# Shaping a helical minibinder against a tRNA-specific adenosine deaminase

The target is a tRNA-specific adenosine deaminase from Opitutae, and the starting design is a 65-residue minibinder that lays two helices against it. All structures and outcomes here are computed, with no assay behind them.

Target sequence: MNDKQACEALRMVNSLAAKAKNNGKHPFAAVLLAEDTETILLSACNVSTVKHAEIELVRKAAEIYDSEFLWRCTLVTNFEPCAMCTGAIYWANVGRIVYGASETELIKLTGTHKENPTLRMPCREIIKAGAKQIQVLGPYDCVQGEILELHRNFWL

Starting design: SEDEVDKAYKAFLKAMRGIQKEYMKAMEEDPSDEEQEAMAEALELRDEVATRYYQKYRKAKKAAQ

The predicted pose of the binder on its target:
Amino acid sequence: MNDKQACEALRMVNSLAAKAKNNGKHPFAAVLLAEDTETILLSACNVSTVKHAEIELVRKAAEIYDSEFLWRCTLVTNFEPCAMCTGAIYWANVGRIVYGASETELIKLTGTHKENPTLRMPCREIIKAGAKQIQVLGPYDCVQGEILELHRNFWL
Amino acid sequence: SEDEVDKAYKAFLKAMRGIQKEYMKAMEEDPSDEEQEAMAEALELRDEVATRYYQKYRKAKKAAQ
């Protein structure tokens, strides 16, 4: 997956997050792409404190698709997955993670907001601790500003 | 056959693209609360269709082994 493909997929995910925001939900979204890096197999938004977009996505994906197939798939999410979500992606056997904005950038925007007590654990460090060679791509300057803009006034 | 596997996989991808196109079209129309509930039902139908097409692909792949 090249940078142009990643940026295009991340813009599409960010548009889903924007629609979730317009519907009163937290502006987080994720999609699962087939091996062609274009066909959306599943999409999800945040549902609750534990039911993050990535969690809802991989839970459903594991019910439909076998692990061999998911290894050839790509999970695209607007923000770096937290430690919980990274662990779920790892066990679901999804072979590639693409994120637009880092967790560090989210923290700068949310500050000390009660609803975002971030663990501050980079997803790459979690993947590195395991035996699977999951590819991690991100952050991407091409979309980071657009992603952060959705959150600018959301957490006030 | 491998041709049947390839056809089943292409049909799976085509079905998923069609569903995603309809979902995105519905989201662009700024849905009401009732329409949002109908969209949740549409997402369940998407998962059912994905399962059906994926299983057809898996059966074709197993038969070709």
């Amino acid at each position: 997956m090249n940078d142009k493909q990643a940026c295009e997929a991340l813009r599409m995910v960010n548009s889903l997050a924007a629609k979730a925001k317009n519907n009163g939900k937290h502006p987080f979204a994720a999609v699962l792409l087939a091996e062609d890096t274009e066909t959306i197999l599943l999409s999800a938004c945040n549902v609750s404190t534990v039911k993050h977009a990535e969690i809802e996505l991989v839970r459903k994906a594991a019910e439909i698709y076998d692990s061999e197939f998911l290894w050839r798939c790509t999970l695209v999410t607007n923000f770096e997955p937290c430690a919980m979500c990274t662990g779920a992606i790892y066990w679901a056997n999804v072979g590639r993670i693409v994120y637009g904005a880092s967790e560090t950038e989210l923290i700068k925007l949310t500050g000390t907001h009660k609803e975002n007590p971030t663990l501050r654990m980079p997803c790459r460090e979690i993947i590195k601790a395991g035996a699977k060679q999951i590819q991690v791509l991100g952050p991407y300057d091409c979309v980071q500003g657009e992603i952060l803009e959705l959150h600018r006034n959301f957490w006030l | 056959s491998e041709d049947e596997v390839d056809k089943a996989y292409k049909a799976f991808l085509k079905a998923m693209r069609g569903i995603q196109k309809e979902y995105m079209k519905a989201m662009e129309e700024d849905p009401s609360d009732e329409e949002q509930e109908a969209m949740a039902e549409a997402l369940e139908l998407r998962d059912e269709v994905a399962t059906r097409y994926y299983q057809k692909y898996r059966k074709a792949k197993k038969a070709a082994q």

On the binder's first helix, Tyr9, Phe12 and Met16 cover a hydrophobic patch formed by target Leu41, Tyr65 and Phe69. Binder Leu13, Arg17 and Gln20 follow the target loop from Asp36 to Ile40, and Met27 reaches target Lys19.

On the second helix, Arg46 hydrogen-bonds to target Ser43, while Glu44 and Asp47 form salt bridges with target Lys60. Binder Tyr54 rests on target Ile64, Tyr65 and Phe69 and hydrogen-bonds to Asp66, which also pairs with binder Arg58.

Each mutant is built from and compared with the working design, the best so far. Changes always refer to the binder.

## 1. Ala50Met

Ala50Met, on the second helix, is predicted to be damaging. Alanine only grazes target Ile64 and Tyr65, whereas methionine packs against both and against Leu42. However, binder Tyr9, Arg17 and Arg46 lose contacts with target Phe69, Asp36 and Leu42, respectively. The longer side chain may gain its packing at its neighbours' expense.

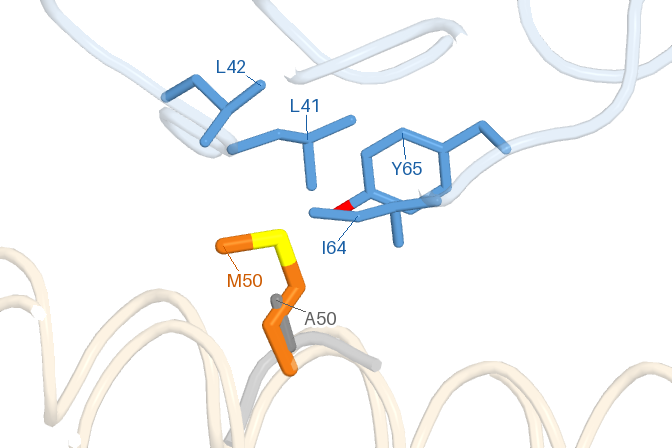
Ala50Met beside target Leu41, Leu42, Ile64 and Tyr65, with the old side chain gray, the new one orange and target residues blue, as in all close-ups. The close-ups each come from a single predicted structure, whose polar contacts are dashed; the discussion ignores those that don't recur across predictions.

## 2. Phe12Tyr

Adding a hydroxyl with Phe12Tyr, on the first helix, is predicted to be severely damaging. Tyrosine keeps target Leu41 and Tyr65 and hydrogen-bonds to the latter, but loses Phe69. Binder Arg46 and Asp47 also shed contacts. A polar tip probably fits this hydrophobic patch poorly, even with a hydrogen-bond partner available.

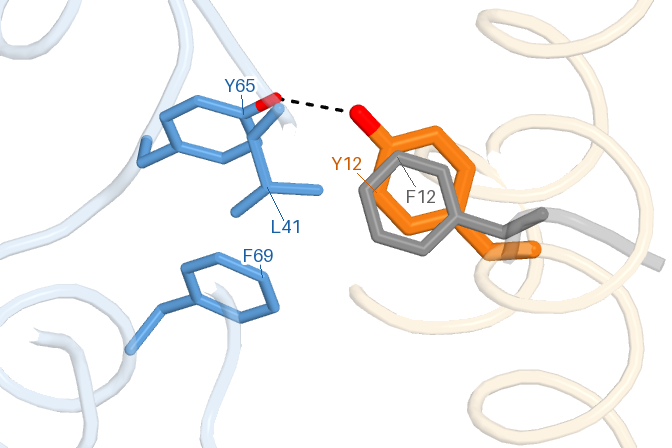
Phe12Tyr with target Leu41, Tyr65 and Phe69.

## 3. Leu13Ile

Leu13Ile is predicted to be tolerated, with no real gain or loss. Either isomer packs from the first helix against target Thr39, so branching seems to matter little here. New polar contacts with the target loop accompany lost packing on target Phe69 and Ile64. The working design keeps leucine.

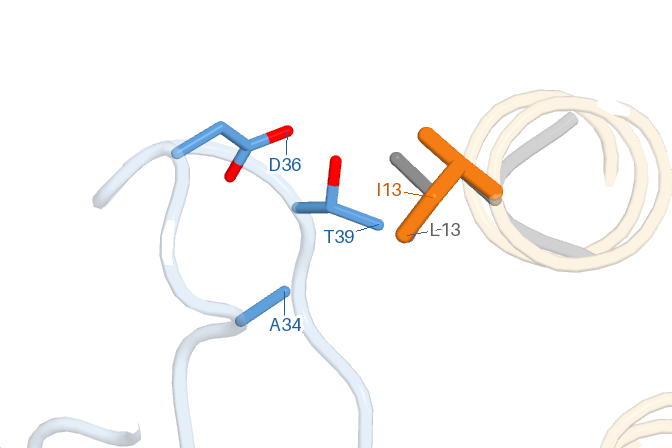
Leu13Ile with target Ala34, Asp36 and Thr39.

## 4. Gln20Gly/Glu44Asp

The pair Gln20Gly/Glu44Asp, one change in each helix, is predicted to be damaging. Glycine gives up glutamine's packing on target Ile40, and the shorter aspartate loses the salt bridge with target Lys60. Glycine also tends to destabilize helices. This mutant cannot separate those effects.

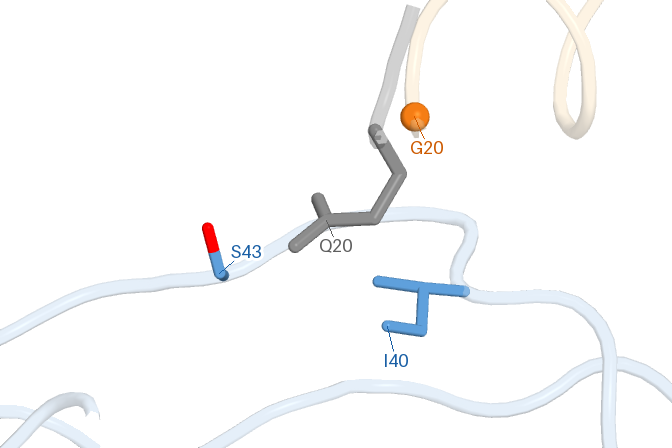
Gln20Gly with target Ile40 and Ser43.

## 5. Met27Asp/Ala50Val

Together, Met27Asp/Ala50Val are predicted to be damaging. Methionine, late in the first helix, lies against target Lys19; aspartate makes no lasting contact, despite having the opposite charge to lysine. Valine packs on target Ile64, while binder Asp47 loses that contact. Lost hydrophobic surface at 27 or crowding at 50 could be responsible.

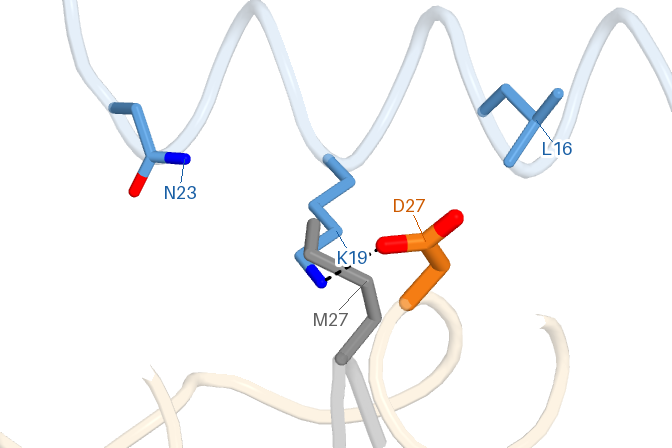
Met27Asp with target Leu16, Lys19 and Asn23.

## 6. Gln20Glu

Gln20Glu is predicted to be neutral, and glutamine stays. Glutamate has nearly the same shape and still packs on target Ile40, although binder Arg46 loses a hydrogen bond to target Ser43. Reach seems to matter more than charge at position 20.

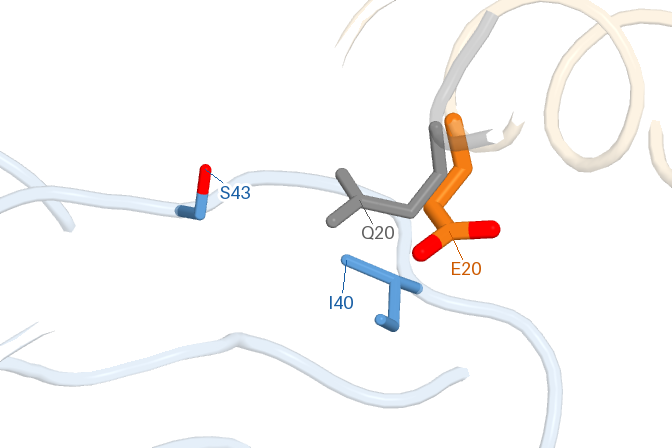
Gln20Glu with target Ile40 and Ser43.

## 7. Phe12Pro

For Phe12Pro, the predicted effect is severely damaging. The complex cannot be modelled reliably, so there are no new contacts to interpret. Proline removes the ring that sits against target Leu41, Tyr65 and Phe69, and it probably disrupts the helix because its backbone cannot donate a hydrogen bond.

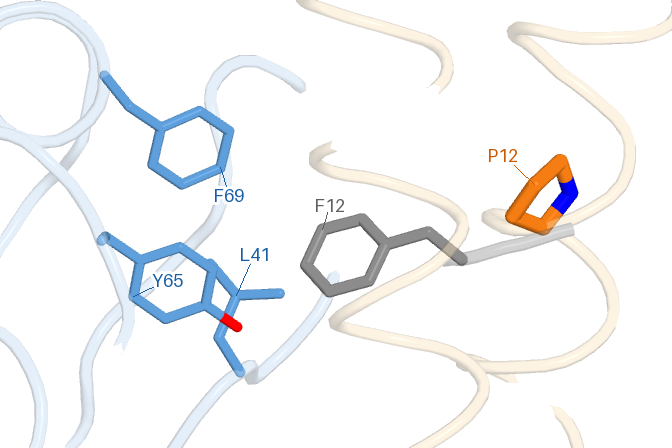
Phe12Pro with target Leu41, Tyr65 and Phe69.

## 8. Met16Phe

Met16Phe, one helical turn further along, is predicted to be highly damaging. Methionine packs on target Leu41, but with phenylalanine no trustworthy binding arrangement emerges. Both are hydrophobic, so shape is the likely issue: a flexible chain can fit where a broad, rigid ring cannot.

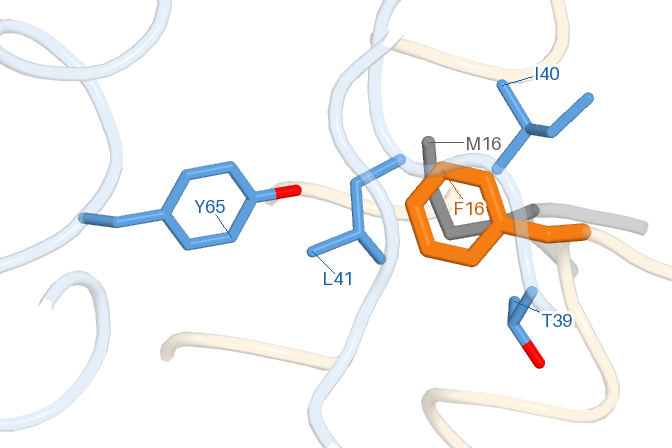
Met16Phe with target Thr39, Ile40, Leu41 and Tyr65.

## 9. Glu44Gln

Glu44Gln is predicted to be tolerated, without improving on the working design. The salt bridge with target Lys60 disappears and nothing replaces it, so it appears dispensable. This casts suspicion on the glycine in mutant 4, though that change is never tested alone.

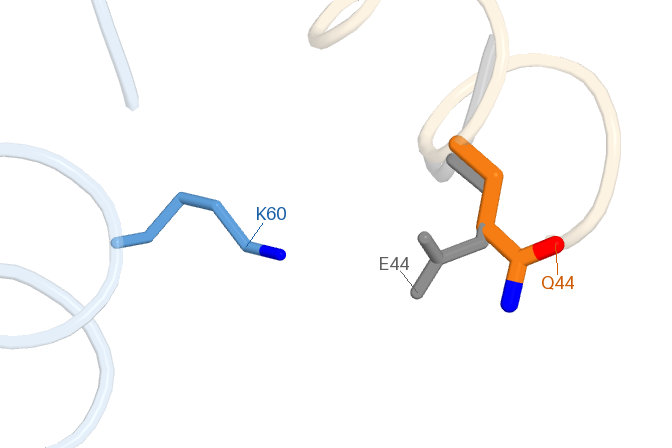
Glu44Gln with target Lys60.

## 10. Tyr23Met

Tyr23Met, on the first helix, is predicted to be advantageous. Tyrosine only brushes target Leu16, whereas methionine packs against Leu16 and Ile40. Binder Met24 now meets target Met12, and Gln20 hydrogen-bonds to the backbone of target Glu38 and Ile40. The slimmer side chain may let the helix settle more snugly. This mutant becomes the working design.

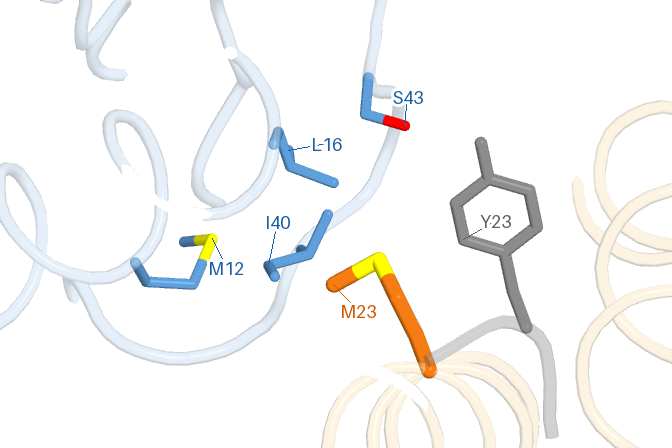
Tyr23Met with target Met12, Leu16, Ile40 and Ser43.

## 11. Asp47Ser

Asp47Ser, on the second helix, is predicted to be strongly damaging. In the working design aspartate packs on target Ile64, while serine holds no contact. The contacts just gained by binder Gln20 and Met24 also vanish. Mutant 3 loses the same Ile64 contact harmlessly, so the cause may be this wider loosening, or the removal of negative charge near target Lys60.

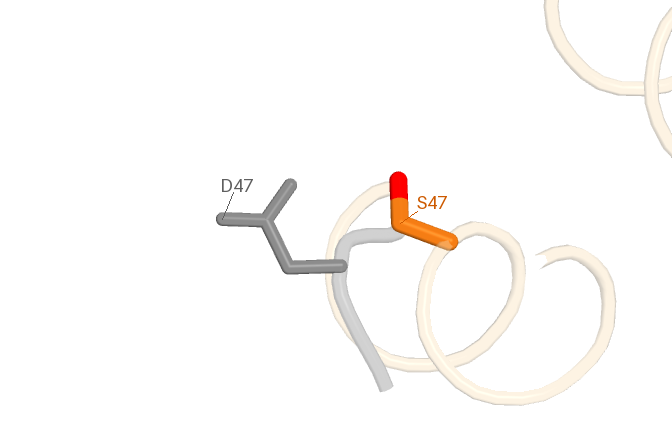
Asp47Ser, with the old binder laid onto the new pose and no target residue close enough to draw.

## 12. Met27Leu

The change Met27Leu is predicted to be advantageous, and it is carried forward. In the working design methionine packs on target Ser15 and Leu16; leucine keeps both and adds Lys19. Lysine has a long hydrocarbon stem, and a nonpolar partner plausibly suits it here, consistent with aspartate finding no hold in mutant 5.

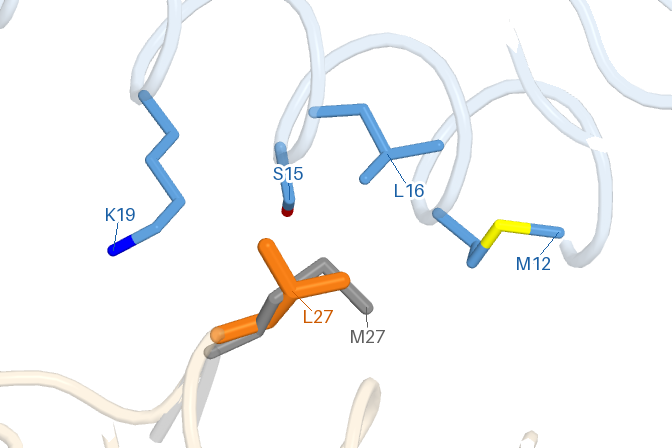
Met27Leu with target Met12, Ser15, Leu16 and Lys19.

## 13. Glu35Asn

Glu35Asn, early in the second helix, is predicted to be severely damaging. Neither side chain keeps contact with the target, so direct interactions do not explain the result. Elsewhere, binder Met23 leaves target Ile40 and binder Met39 leaves target Lys19. Asparagine favors helices less than glutamate does and may disturb the binder's own shape.

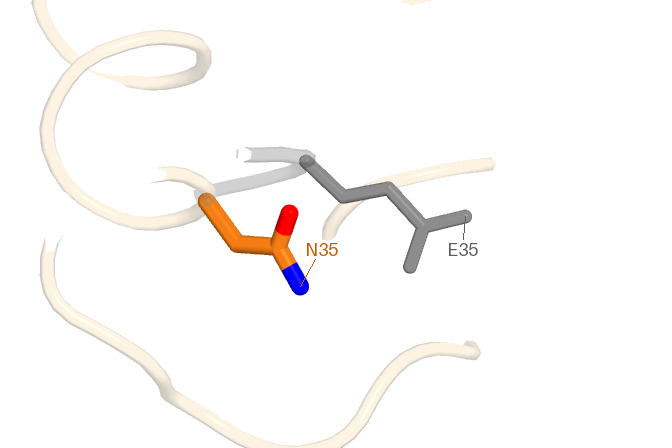
Glu35Asn, with the old binder laid onto the new pose and no target residue near enough to show.

## 14. Ile19Val/Arg46Gln

In combination, Ile19Val/Arg46Gln are predicted to be advantageous. Position 19, on the first helix, has no stable target contact before or after. At 46, glutamine keeps arginine's packing on target Leu42 and its hydrogen bonds to the side chain and backbone of Ser43, and adds packing on Leu41. A neutral amide may suit this partly hydrophobic strand well.

Binder Lys61 also gains a salt bridge with target Asp66, while some packing is lost, including that of binder Met23 on target Ile40. Neither change can be credited alone, and both enter the working design.

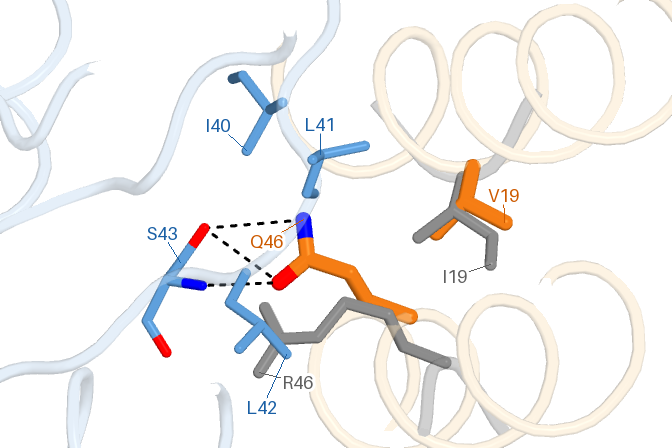
Arg46Gln and Ile19Val with target Ile40, Leu41, Leu42 and Ser43.

## 15. Gln46Phe/Tyr54Phe

Gln46Phe/Tyr54Phe, both on the second helix, are predicted to be heavily damaging. Phe46 cannot hydrogen-bond to target Ser43 and only skims Leu41. Phe54 still packs on target Ile64, Tyr65 and Phe69 but loses its hold on Asp66. The binder shifts, and its Phe12 comes off the hydrophobic patch. The lost hydrogen bonds may have kept the helices in position, though each change's share is unknown.

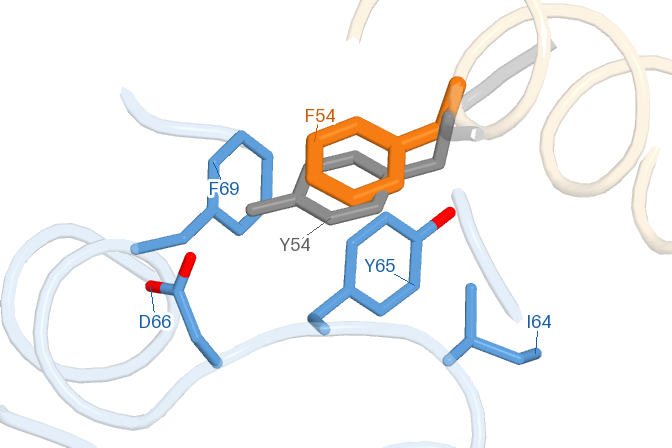
Tyr54Phe with target Ile64, Tyr65, Asp66 and Phe69.

## 16. Met24Glu/Gln36Arg

The prediction for Met24Glu/Gln36Arg is that they are tolerated, with no clear benefit. Glutamate, on the first helix, still packs against target Met12, and arginine, on the second, still hydrogen-bonds to target Asn23. Long side chains seem able to fill these roles whether charged or not. Neither change is kept.

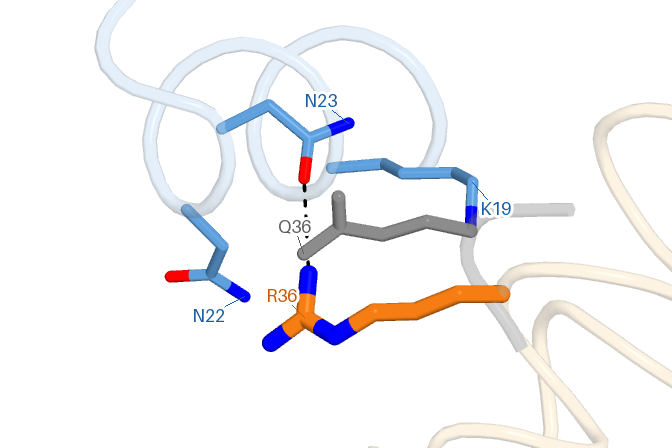
Gln36Arg with target Lys19, Asn22 and Asn23.

## 17. Glu22Leu

Glu22Leu is predicted to make essentially no difference, and glutamate is retained. This first-helix position has no persistent target contact with either residue. Both favor helices, which may be all that is needed here.

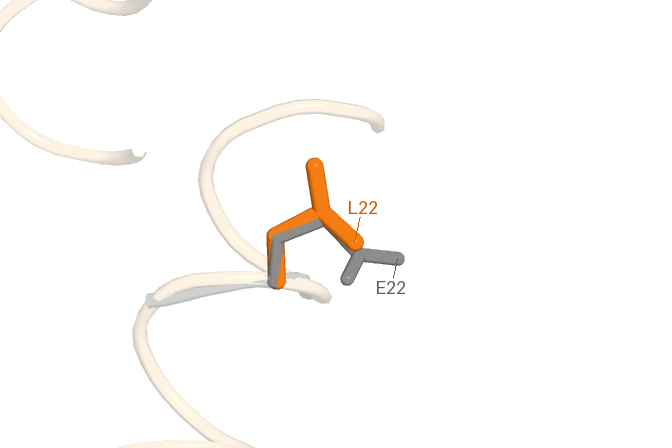
Glu22Leu, with no target residue close enough to draw.

## What the target asks of a binder

The best design is mutant 14, which carries Ile19Val/Tyr23Met/Met27Leu/Arg46Gln. It is predicted to be far better than the start, with a confidently modelled interface.

Final design: SEDEVDKAYKAFLKAMRGVQKEMMKALEEDPSDEEQEAMAEALELQDEVATRYYQKYRKAKKAAQ

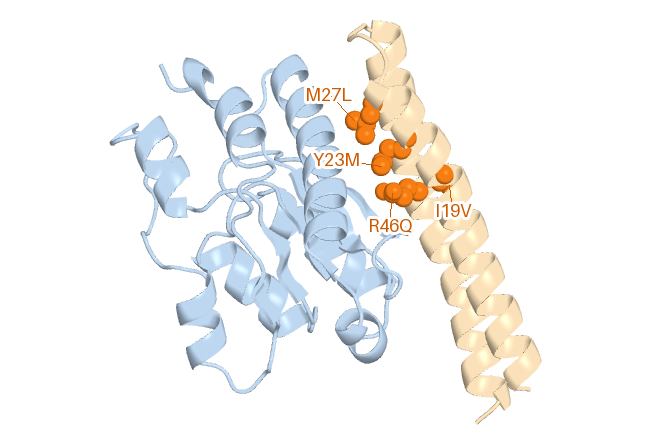
The final complex, with the target pale blue, the binder pale orange and side chains that differ from the start as orange spheres.

The predictions favor a closely fitted hydrophobic core against target Leu41, Ile64, Tyr65 and Phe69, with phenylalanine at binder position 12, flexible methionine at 16 and small alanine at 50. Toward target Leu16 and Lys19, they favor methionine at 23 and leucine at 27, although Met23 has no steady target contact in the final model and may act indirectly.

Around this core, the favored design keeps polar groups in specific places: Gln46 at target Ser43, Tyr54 at target Asp66 and Asp47 near target Lys60, with a side chain at 20 long enough to reach target Ile40. The evidence for 46, 54 and the length at 20 comes from paired changes. Binder positions 13, 22, 24, 36 and 44 allow some variation.

The predictions argue against tyrosine or proline at 12, a rigid ring at 16, extra bulk at 50, serine at 47, and phenylalanines at both 46 and 54. They also disfavor asparagine at 35, a reminder that a residue need not touch the target to matter.